# Reading a Helical Binder Against a Four-Helix Bundle

The target is a ClbS/DfsB family four-helix bundle protein from Bacillota.

Target sequence: MQEYDSKEALIAAIQKAYTLFDKEFDDVPAEEINIRIKEVDRTPQEMLAYQLGWLNLILGWEQAELAGKKVITPSPDYKWNQLGPLYQQFYNEYRGYSLQDLRTLFKQSMEKWCAWLEQLSNEELFTANRRQWTVTNANWPLWKWVHINSVAPFKTFRAKLRKWKKHRP

Starting binder: MSKKMIRSLERVLDLLEESPDEDDEDLISLIRSALKDGSEEDFYFVMFIIHRLFNDIDFDFEVE

In silico complex, binder last:
């Protein structure tokens, strides 16, 4: 996994990956965001809904834990073997939004995500066992969870969107 | 874990070990832990991590 020298380096990497991914939507026709092609597992609408769903869900885990509540991951309604239904909930929640509105919501979620990270100490971010909701067999510190839910998926989804644009009718 | 789940993780582990990269050490450790004593729920969490780190069409695993 990519290493980060600081909180600021992690935030900069997130902002770079977000900007590169978001820019790929500039030449996506607004009327085509629900077109499915067989080469890509998600439509452009589903790609944005997926990212919005995860960013909001994870911020919800953080808020609940800081309020003294027990967090059940990925959610009280879905187990880790039920990600298909969870993703359908994300897609349905954001159905009917324009491309412009989805991109605005994504930008706002990224602002909340980065503002959250700015409030964290380096110890909270880089030391294991600072959040109960991060505890798994791997015992990852929070920064690894941040990376796999921002930097990494923004890069992989950028590649998916470019493939979608290449192969669409 | 089912036999299909075990084979899926073993395939990913084999691919990662054929072309060793220091950046993959966290994922290799996670896969090995799941293979040793992981539940089916641990399998799905590991697959979630794999799909976030790679362009995931090449790792499209189905569970029967």
């Amino acid at each position: 996994m990519q290493e980060y020298d600081s909180k600021e380096a992690l935030i900069a990497a997130i902002q770079k990956a977000y900007t590169l991914f978001d820019k790929e939507f500039d030449d996506v026709p607004a009327e085509e965001i629900n077109i499915r092609i067989k080469e890509v597992d998600r439509t452009p609408q589903e790609m944005l809904a997926y990212q919005l769903g995860w960013l909001n869900l994870i911020l919800g885990w953080e808020q609940a834990e800081l309020a003294g509540k027990k967090v059940i991951t990925p959610s009280p309604d879905y187990k880790w073997n039920q990600l298909g239904p969870l993703y359908q909930q994300f897609y349905n929640e954001y159905r009917g939004y324009s491309l412009q509105d989805l991109r605005t919501l994504f930008k706002q979620s990224m602002e909340k995500w980065c503002a959250w990270l700015e409030q964290l100490s380096n110890e909270e971010l880089f030391t294991a066992n600072r959040r109960q909701w991060t505890v798994t067999n791997a015992n990852w510190p929070l920064w690894k969870w941040v990376h796999i839910n921002s930097v990494a998926p923004f890069k992989t989804f950028r590649a998916k969107l470019r493939k979608w644009k290449k192969h669409r009718p | 874990m089912s036999k299909k789940m075990i084979r899926s993780l073993e395939r990913v582990l084999d691919l990662l070990e054929e072309s060793p990269d220091e950046d993959d050490e966290d994922l290799i450790s996670l896969i090995r832990s799941a293979l040793k004593d992981g539940s089916e729920e641990d399998f799905y969490f590991v697959m979630f991590i794999i799909h976030r780190l790679f362009n995931d069409i090449d790792f499209d695993f189905e569970v029967e």

No laboratory measurement informs what follows: the structures and the effects on binding are all computed predictions.

## Helix 3 across W54, W80 and I148

Q: The starting binder is the first reference. What happens in the mutant E41R + L53F? In the reference, binder E41 rests against target W80 and its side chain hydrogen-bonds to W80's backbone. Binder L53, on the same helix, lightly touches target H147, I148, A152 and T156.

A: The mutant scores far below the reference in the prediction, so the reference stays. The model does not settle on a way for it to sit, so no new contacts can be read. One plausible cost is charge: R41 puts a positive group near target K79, where E41 was negative. L53F may contribute too.

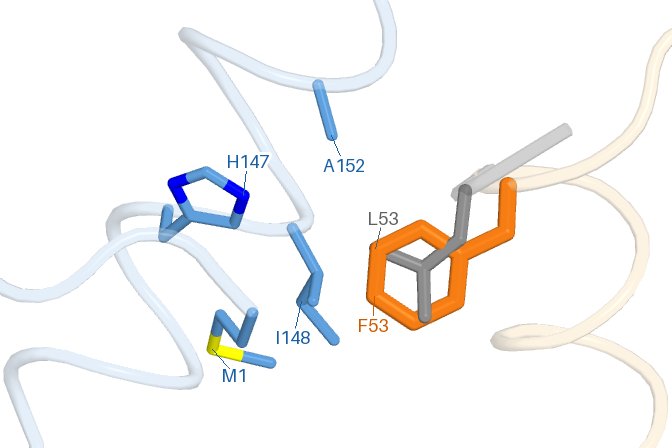
Close-up of L53F, with the old side chain in gray, the new one in orange and target residues M1, H147, I148 and A152 in blue. The close-ups each come from a single predicted structure, whose polar contacts are dashed; the description keeps to bonds found in a majority of the models.

Q: How does F48L + L53I compare? Binder F48 sits against target W54, W80 and L83, while L53 has the same light contacts as before. Both replacements keep the side chains nonpolar.

A: It is predicted to weaken binding by a large margin, and the reference is unchanged. Again the pose is too uncertain to give contacts. Leucine has no aromatic ring to offer W54 and W80, which probably matters, though L53I changes at the same time.

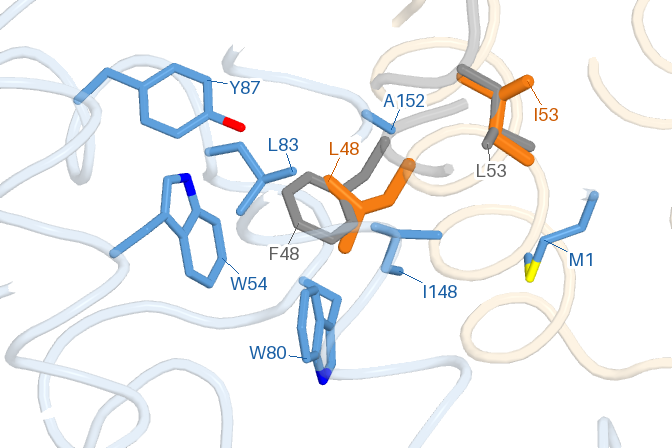
Close-up of F48L and L53I, with target residues M1, W54, W80, L83, Y87, I148 and A152.

Q: And Y44N + R52T? Binder Y44 lies against target W80 and N81. Binder R52 hydrogen-bonds to target Y50, N149 and the backbone of I148, and also lies along Y50, W54, I148, N149 and P153.

A: The mutant comes out behind in the prediction, plainly though not drastically, and is not kept. Its placement is unresolved. Both replacements are much shorter than the residues they displace, so lost reach is a reasonable inference; the pair cannot say which loss counts more.

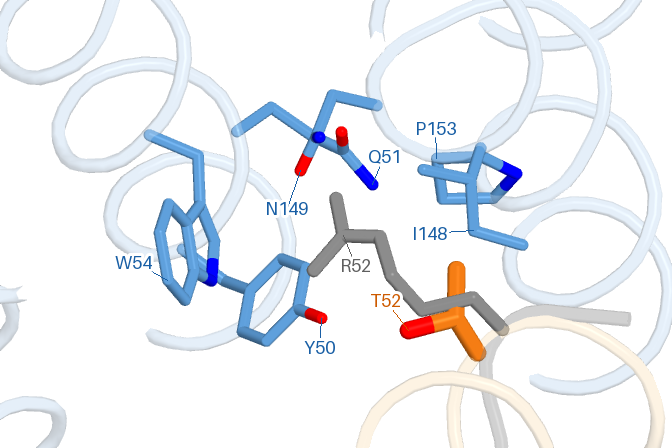
Close-up of R52T, with target residues Y50, Q51, W54, I148, N149 and P153.

## Helix 2 beside K144 and W140

Q: What does D26N + L53W do? Binder D26 forms a salt bridge with target K144. L53 still has only its light contacts with H147, I148, A152 and T156.

A: The prediction puts this mutant level with the reference, which is retained. The binder shifts on the target. N26 now hydrogen-bonds to the backbone of A138, and W53 covers M1, W140, W143, K144, H147 and I148. Elsewhere, D23 loses its backbone hydrogen bond with M1, L30 leaves W140 and Y44 leaves W80. The tryptophan's broad new surface may offset the lost salt bridge and these other contacts.

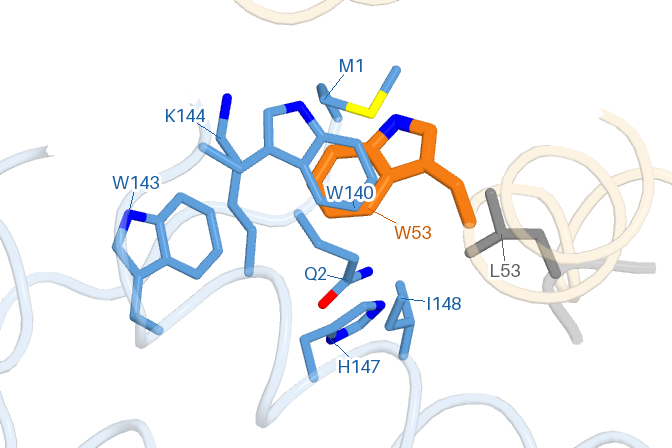
Close-up of L53W, with target residues M1, Q2, W140, W143, K144, H147 and I148.

Q: What if position 26 becomes positive, in D26K + F54W? D26 has its salt bridge with target K144, and binder F54, in the loop after helix 3, just reaches T156.

A: This pair is computed to be unfavorable, and the reference stands. The model gives no dependable contacts for K26 or W54. Lysine facing K144 would set two positive charges against each other, a likely penalty, but F54W is not ruled out as a contributor.

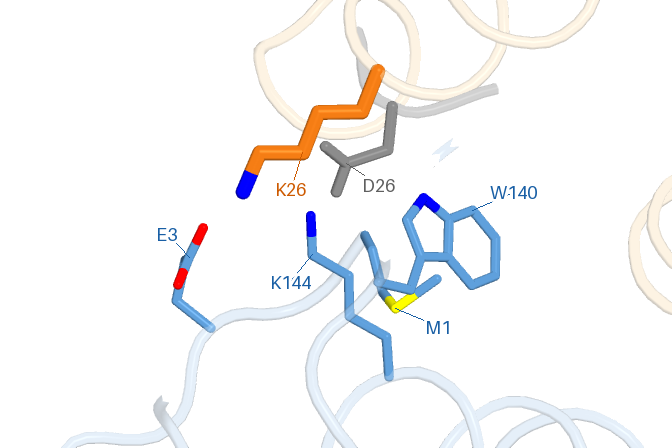
Close-up of D26K, the variant laid onto the earlier design's pose, with target residues M1, E3, W140 and K144.

Q: How does L30W + R52L fare? Binder L30 rests on target W140. R52 holds its hydrogen bonds to Y50, N149 and the backbone of I148.

A: It is expected to be a much weaker binder, so neither replacement is carried forward. The new arrangement is not reliably modelled. Leucine at 52 can no longer make the arginine's side-chain hydrogen bonds, which fits the drop, although L30W may share the blame.

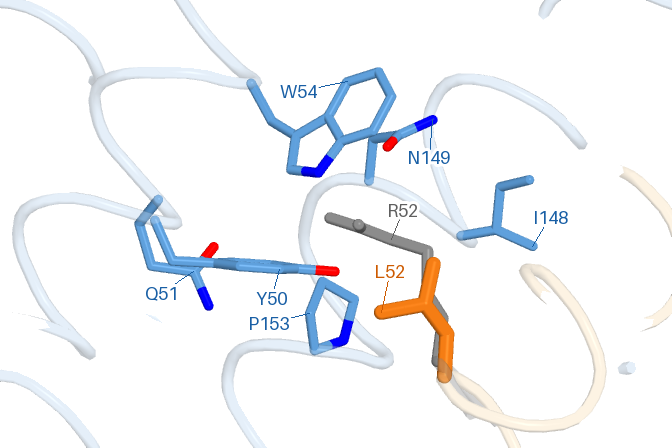
Close-up of R52L, with target residues Y50, Q51, W54, I148, N149 and P153.

## Helix 3 and its flanks

Q: What does F48L do with a different partner, in F48L + I57V? F48 touches target W54, W80 and L83; binder I57, in the loop after helix 3, has no steady contact with the target.

A: The mutant scores far below the reference in the prediction, and the reference is kept. No trustworthy contacts emerge. Since I57 had little to lose, the missing ring at 48 is the likelier cause, in line with the earlier F48L mutant.

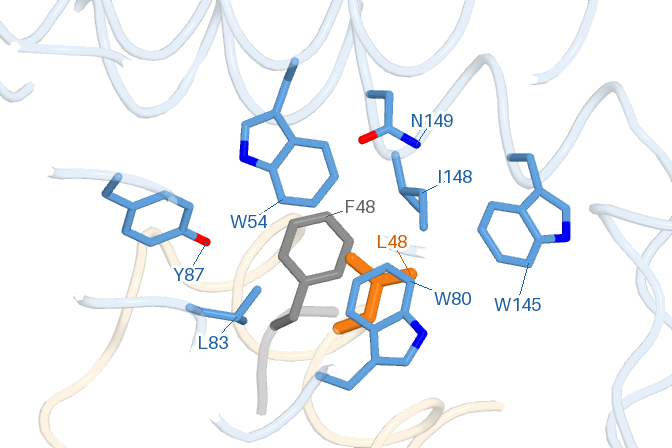
Close-up of F48L, with target residues W54, W80, L83, Y87, W145, I148 and N149.

Q: What about D24L + S33H, both on helix 2? Binder D24 only grazes target M1, and S33 only grazes N137.

A: This mutant comes out far ahead in the prediction and becomes the new reference, carrying L24 and H33. L24 still only grazes M1, and H33 has no steady contact. The visible changes lie elsewhere: F45 gains A138 and W140, and F48 gains W145, while D23 no longer rests on M1 and E41 lets go of W80. The replaced residues' own contacts do not explain so large a gain, and the two effects cannot be separated.

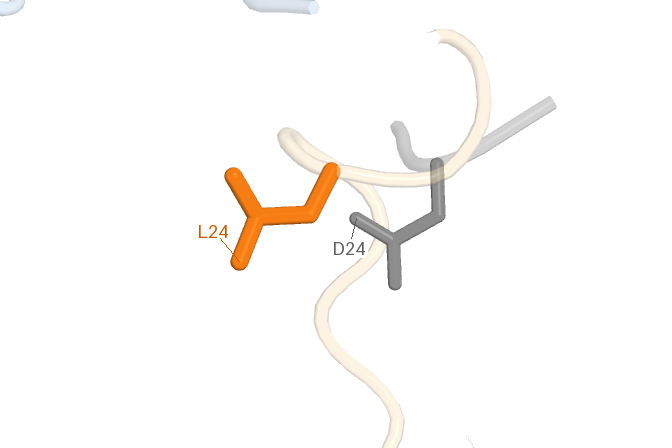
Close-up of D24L, where no target residue is close enough to be drawn.

Q: Next, D23E + F54V. In the new reference, D23 shares a backbone-to-backbone hydrogen bond with target M1 and rests on Q2. F54's backbone hydrogen-bonds to K160.

A: It is predicted to weaken binding greatly, so the reference holds. E23 keeps the M1 backbone bond and adds side-chain hydrogen bonds to H147 and the backbone of Q2. V54 loses the K160 bond and only brushes T156. Binder H51 also loses its contacts with L83 and Y87, and F45 loses A138. The gains at E23 make F54V the likelier problem, but this pair alone does not prove it.

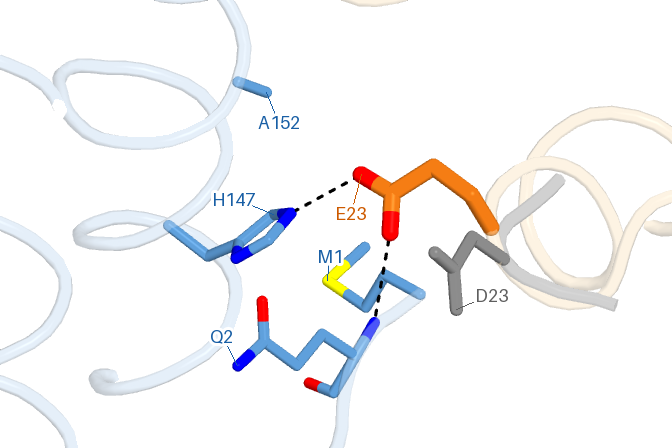
Close-up of D23E, with target residues M1, Q2, H147 and A152.

## The F48, R52 and L53 face

Q: What happens with F48Y + R52N? F48 now sits among target W54, W80, W145 and I148. R52 lies along W54, I148 and P153, and its side chain hydrogen-bonds to N149 and the backbone of I148.

A: The pair is computed to be strongly unfavorable and is dropped. Y48 gains a hydrogen bond to N149 and meets L83, but leaves W145 and I148. N52 bonds to Y50 and the backbone of I148, yet no longer lies against W54 or I148. Asparagine's shorter reach may explain part of the loss, with F48Y's share unknown.

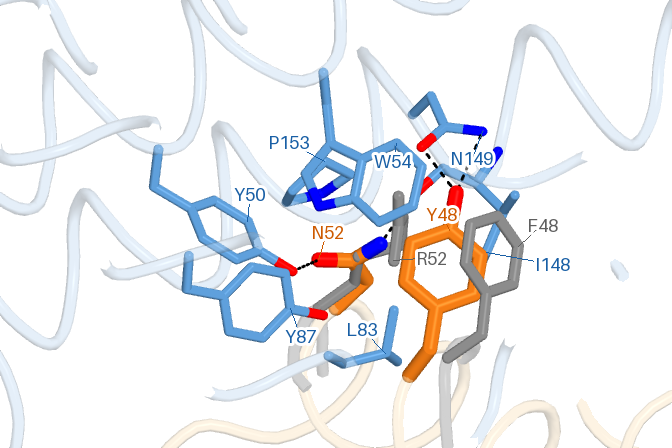
Close-up of R52N and F48Y, with target residues Y50, W54, L83, Y87, I148, N149 and P153.

Q: Can position 53 take a charge, in L53E + E64Q? L53 rests on target I148, and binder E64, at the end of the chain, lightly touches N81, G84 and P85.

A: The mutant is expected to be a far weaker binder, and the reference remains. E53 hydrogen-bonds to H147 and still touches I148, while Q64 has only slight contacts. The pose shifts, and F45 loses A138 and W140 while F48 loses W145. A negative charge beside nonpolar I148 is a plausible cost, despite the new hydrogen bond.

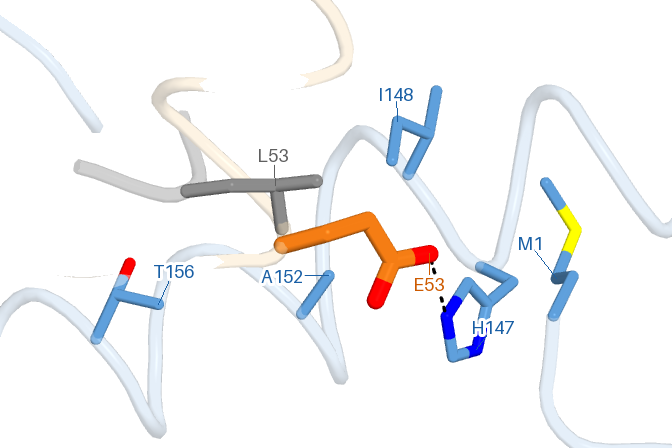
Close-up of L53E, with target residues M1, H147, I148, A152 and T156.

Q: How does F48Y + F61P compare? F48 has its contacts with W54, W80, W145 and I148; binder F61, in the tail, has none that are steady.

A: It falls far behind in the prediction, leaving the reference as it was. The model offers no firm placement. Tyrosine brings a polar hydroxyl to a largely nonpolar site, a possible reason, but proline in the tail could also play a part.

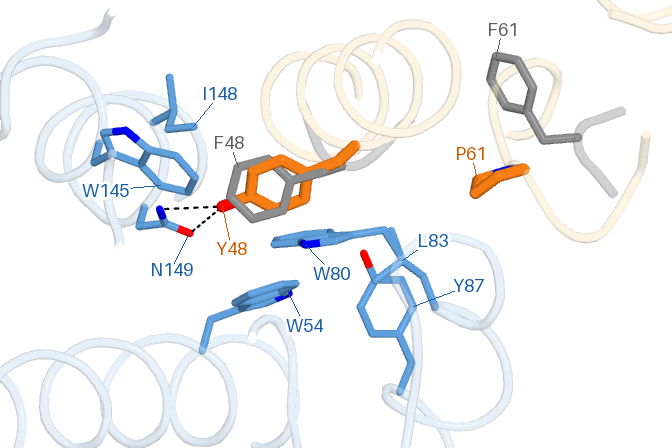
Close-up of F48Y and F61P, with target residues W54, W80, L83, Y87, W145, I148 and N149.

Q: And F48Y + L53E together? The first replacement alters the residue among W54, W80, W145 and I148; the second alters the leucine resting on I148.

A: Binding is predicted to weaken by a large margin, and neither replacement is kept. Y48 keeps W54, W80 and I148, adds L83 and bonds to N149, but loses W145. E53 bonds to H147 and touches A152 rather than I148. Added polarity on this nonpolar face is the likely trouble, and new hydrogen bonds do not appear to repay it.

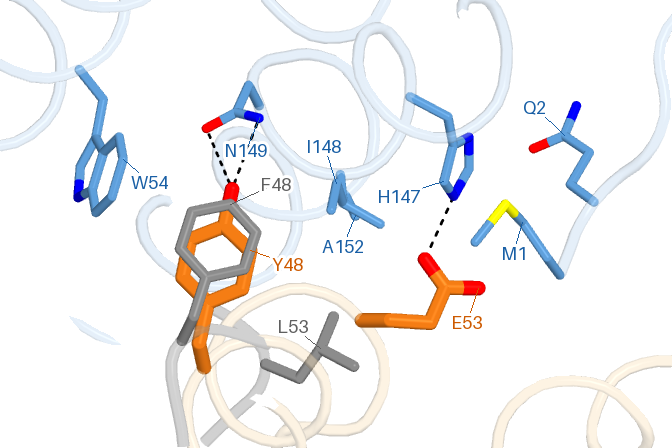
Close-up of F48Y and L53E, with target residues M1, Q2, W54, H147, I148, N149 and A152.

## Helix 2 near M1, and the binder's loop and tail

Q: What does E22W + E64V change? Binder E22 lightly touches target M1, and E64 lightly touches N81, G84 and P85.

A: The mutant scores below the reference in the prediction, a plain loss, and is set aside. W22 finds no steady contact, while V64 grazes R42, Y50, L83 and Y87. The pose shifts: D42 loses its hydrogen bond to N137, and Y44 leaves W80. A large ring at 22 with nothing to rest on may be part of the reason.

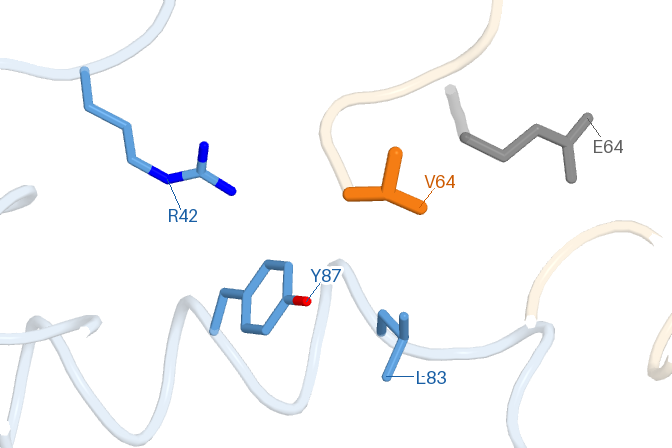
Close-up of E64V, the old binder laid onto the new pose, with target residues R42, L83 and Y87.

Q: How about E25I + Y44Q? Binder E25 barely reaches target M1, whereas Y44 lies against W80 and N81.

A: It is computed to be far less favorable, so the reference is unchanged. The new contacts are not reliably predicted. Glutamine lacks the aromatic ring that tyrosine offers W80, a likely factor, with E25I's effect unresolved.

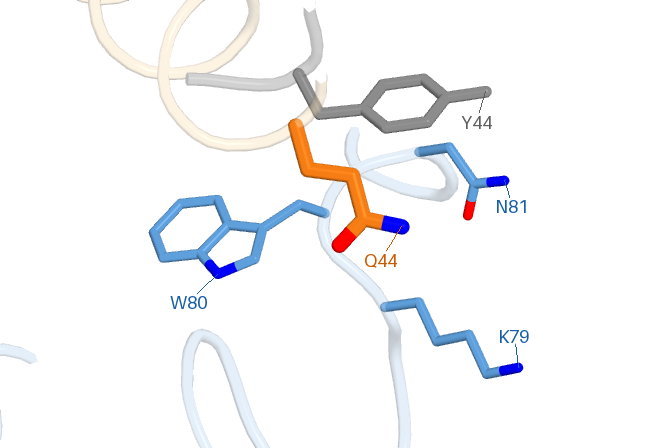
Close-up of Y44Q, with target residues K79, W80 and N81.

Q: D23E returns with another partner in D23E + H33R. D23 has its backbone bond with M1 and rests on Q2; H33 has no steady contact.

A: This mutant is expected to be a stronger binder, by a plain margin, and becomes the reference, now carrying E23, L24 and R33. E23 hydrogen-bonds to H147 and the backbone of Q2, though its backbone bond with M1 goes. R33 still touches nothing steadily. Glutamate's extra length probably helps it reach H147, but H33R could also contribute.

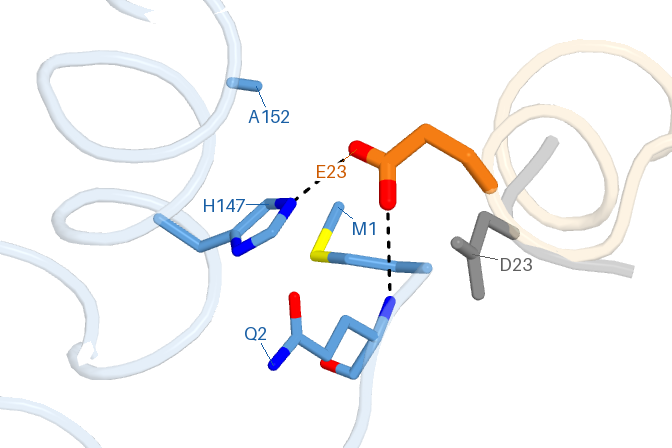
Close-up of D23E, with target residues M1, Q2, H147 and A152.

Q: What of E22H + F48K? E22 now has a backbone-to-backbone hydrogen bond with target M1, and F48 sits among W54, W80, W145 and I148.

A: The prediction places it far behind, and the reference stays. No clear pose results. A positive charge in F48's largely nonpolar surroundings is a probable cost, though E22H is not excluded.

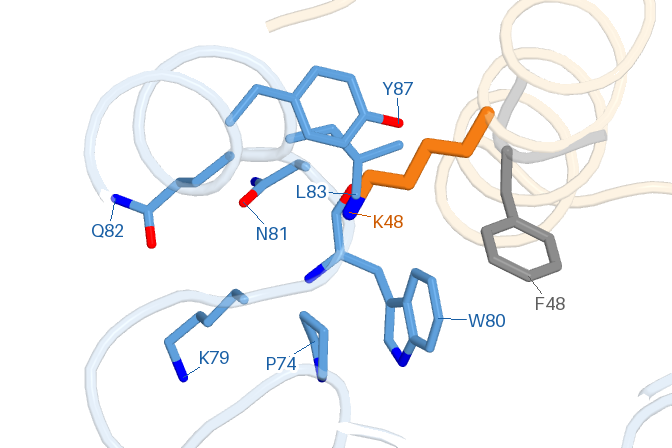
Close-up of F48K, the variant laid onto the earlier design's pose, with target residues P74, K79, W80, N81, Q82, L83 and Y87.

Q: Finally, E23Y + N55E. E23 hydrogen-bonds to H147 and the backbone of Q2. The side chain of binder N55, in the loop, bonds to the backbones of E39 and D41, and also rests on K160.

A: Binding is predicted to be much weaker, so neither replacement is kept. Y23 shares a backbone bond with M1 and rests on it, but loses E23's side-chain bonds. E55 moves to T156 and A159. The pose shifts, and Y44 leaves W80. A negative charge at 55 may suit the surroundings of E39 and D41 poorly; E23Y's share is unclear.

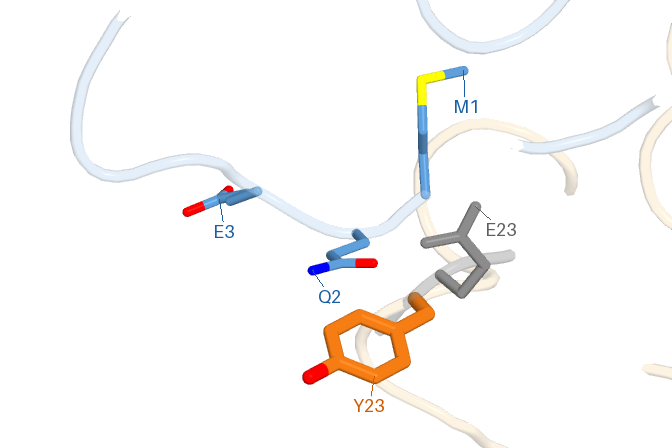
Close-up of E23Y, the old binder laid onto the new pose, with target residues M1, Q2 and E3.

The best design is therefore the last reference, with D23E, D24L and S33R relative to the start. It is predicted to bind far more strongly than the starting binder, in a confidently modelled pose.

Final binder: MSKKMIRSLERVLDLLEESPDEELEDLISLIRRALKDGSEEDFYFVMFIIHRLFNDIDFDFEVE

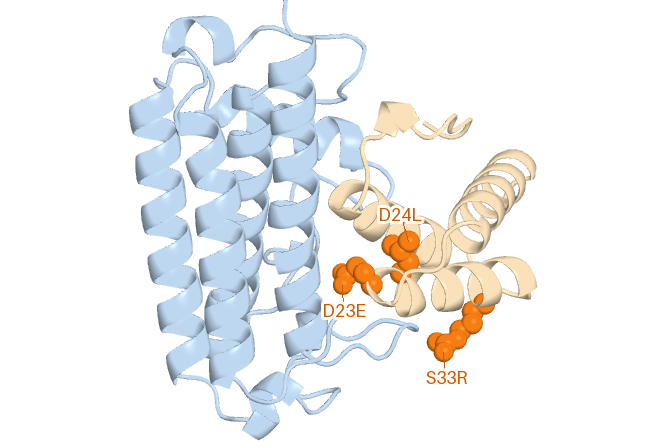
The whole final complex, with the target in pale blue, the binder in pale orange and the side chains that differ from the start as orange spheres.

## What this target wants from a binder

The predictions favor a helix 3 that presents aromatic and nonpolar side chains to the target, with one long, positive residue beside them. Position 48 sits among W54, W80, W145 and I148 and appears to want phenylalanine: every mutant with leucine, tyrosine or lysine there falls far behind, though always alongside a second replacement. Position 44 seems to want an aromatic ring against W80, since mutants with asparagine or glutamine also lose. F45 and I49 sit on the same nonpolar surface, but neither is tested.

Position 52 favors arginine, which combines hydrogen bonds to Y50 and N149 with contact along W54, I148 and P153. Threonine, leucine and asparagine each appear in losing pairs. Position 53 is best kept nonpolar. Tryptophan there comes out level in one pair, while both glutamate mutants lose heavily.

On helix 2, a negative residue at 26 suits K144; lysine looks risky, while asparagine is tolerated in company with L53W. Glutamate at 23 can reach H147 and Q2, but it wins with H33R and loses with F54V, so its own value remains uncertain. The loop is best left with F54 and N55, whose replacements appear only in losing pairs.

The large gain from D24L + S33H is a reminder that predicted improvements can come from residues with little direct contact. Above all, the predictions advise against trading a well-fitted nonpolar contact for a new hydrogen bond.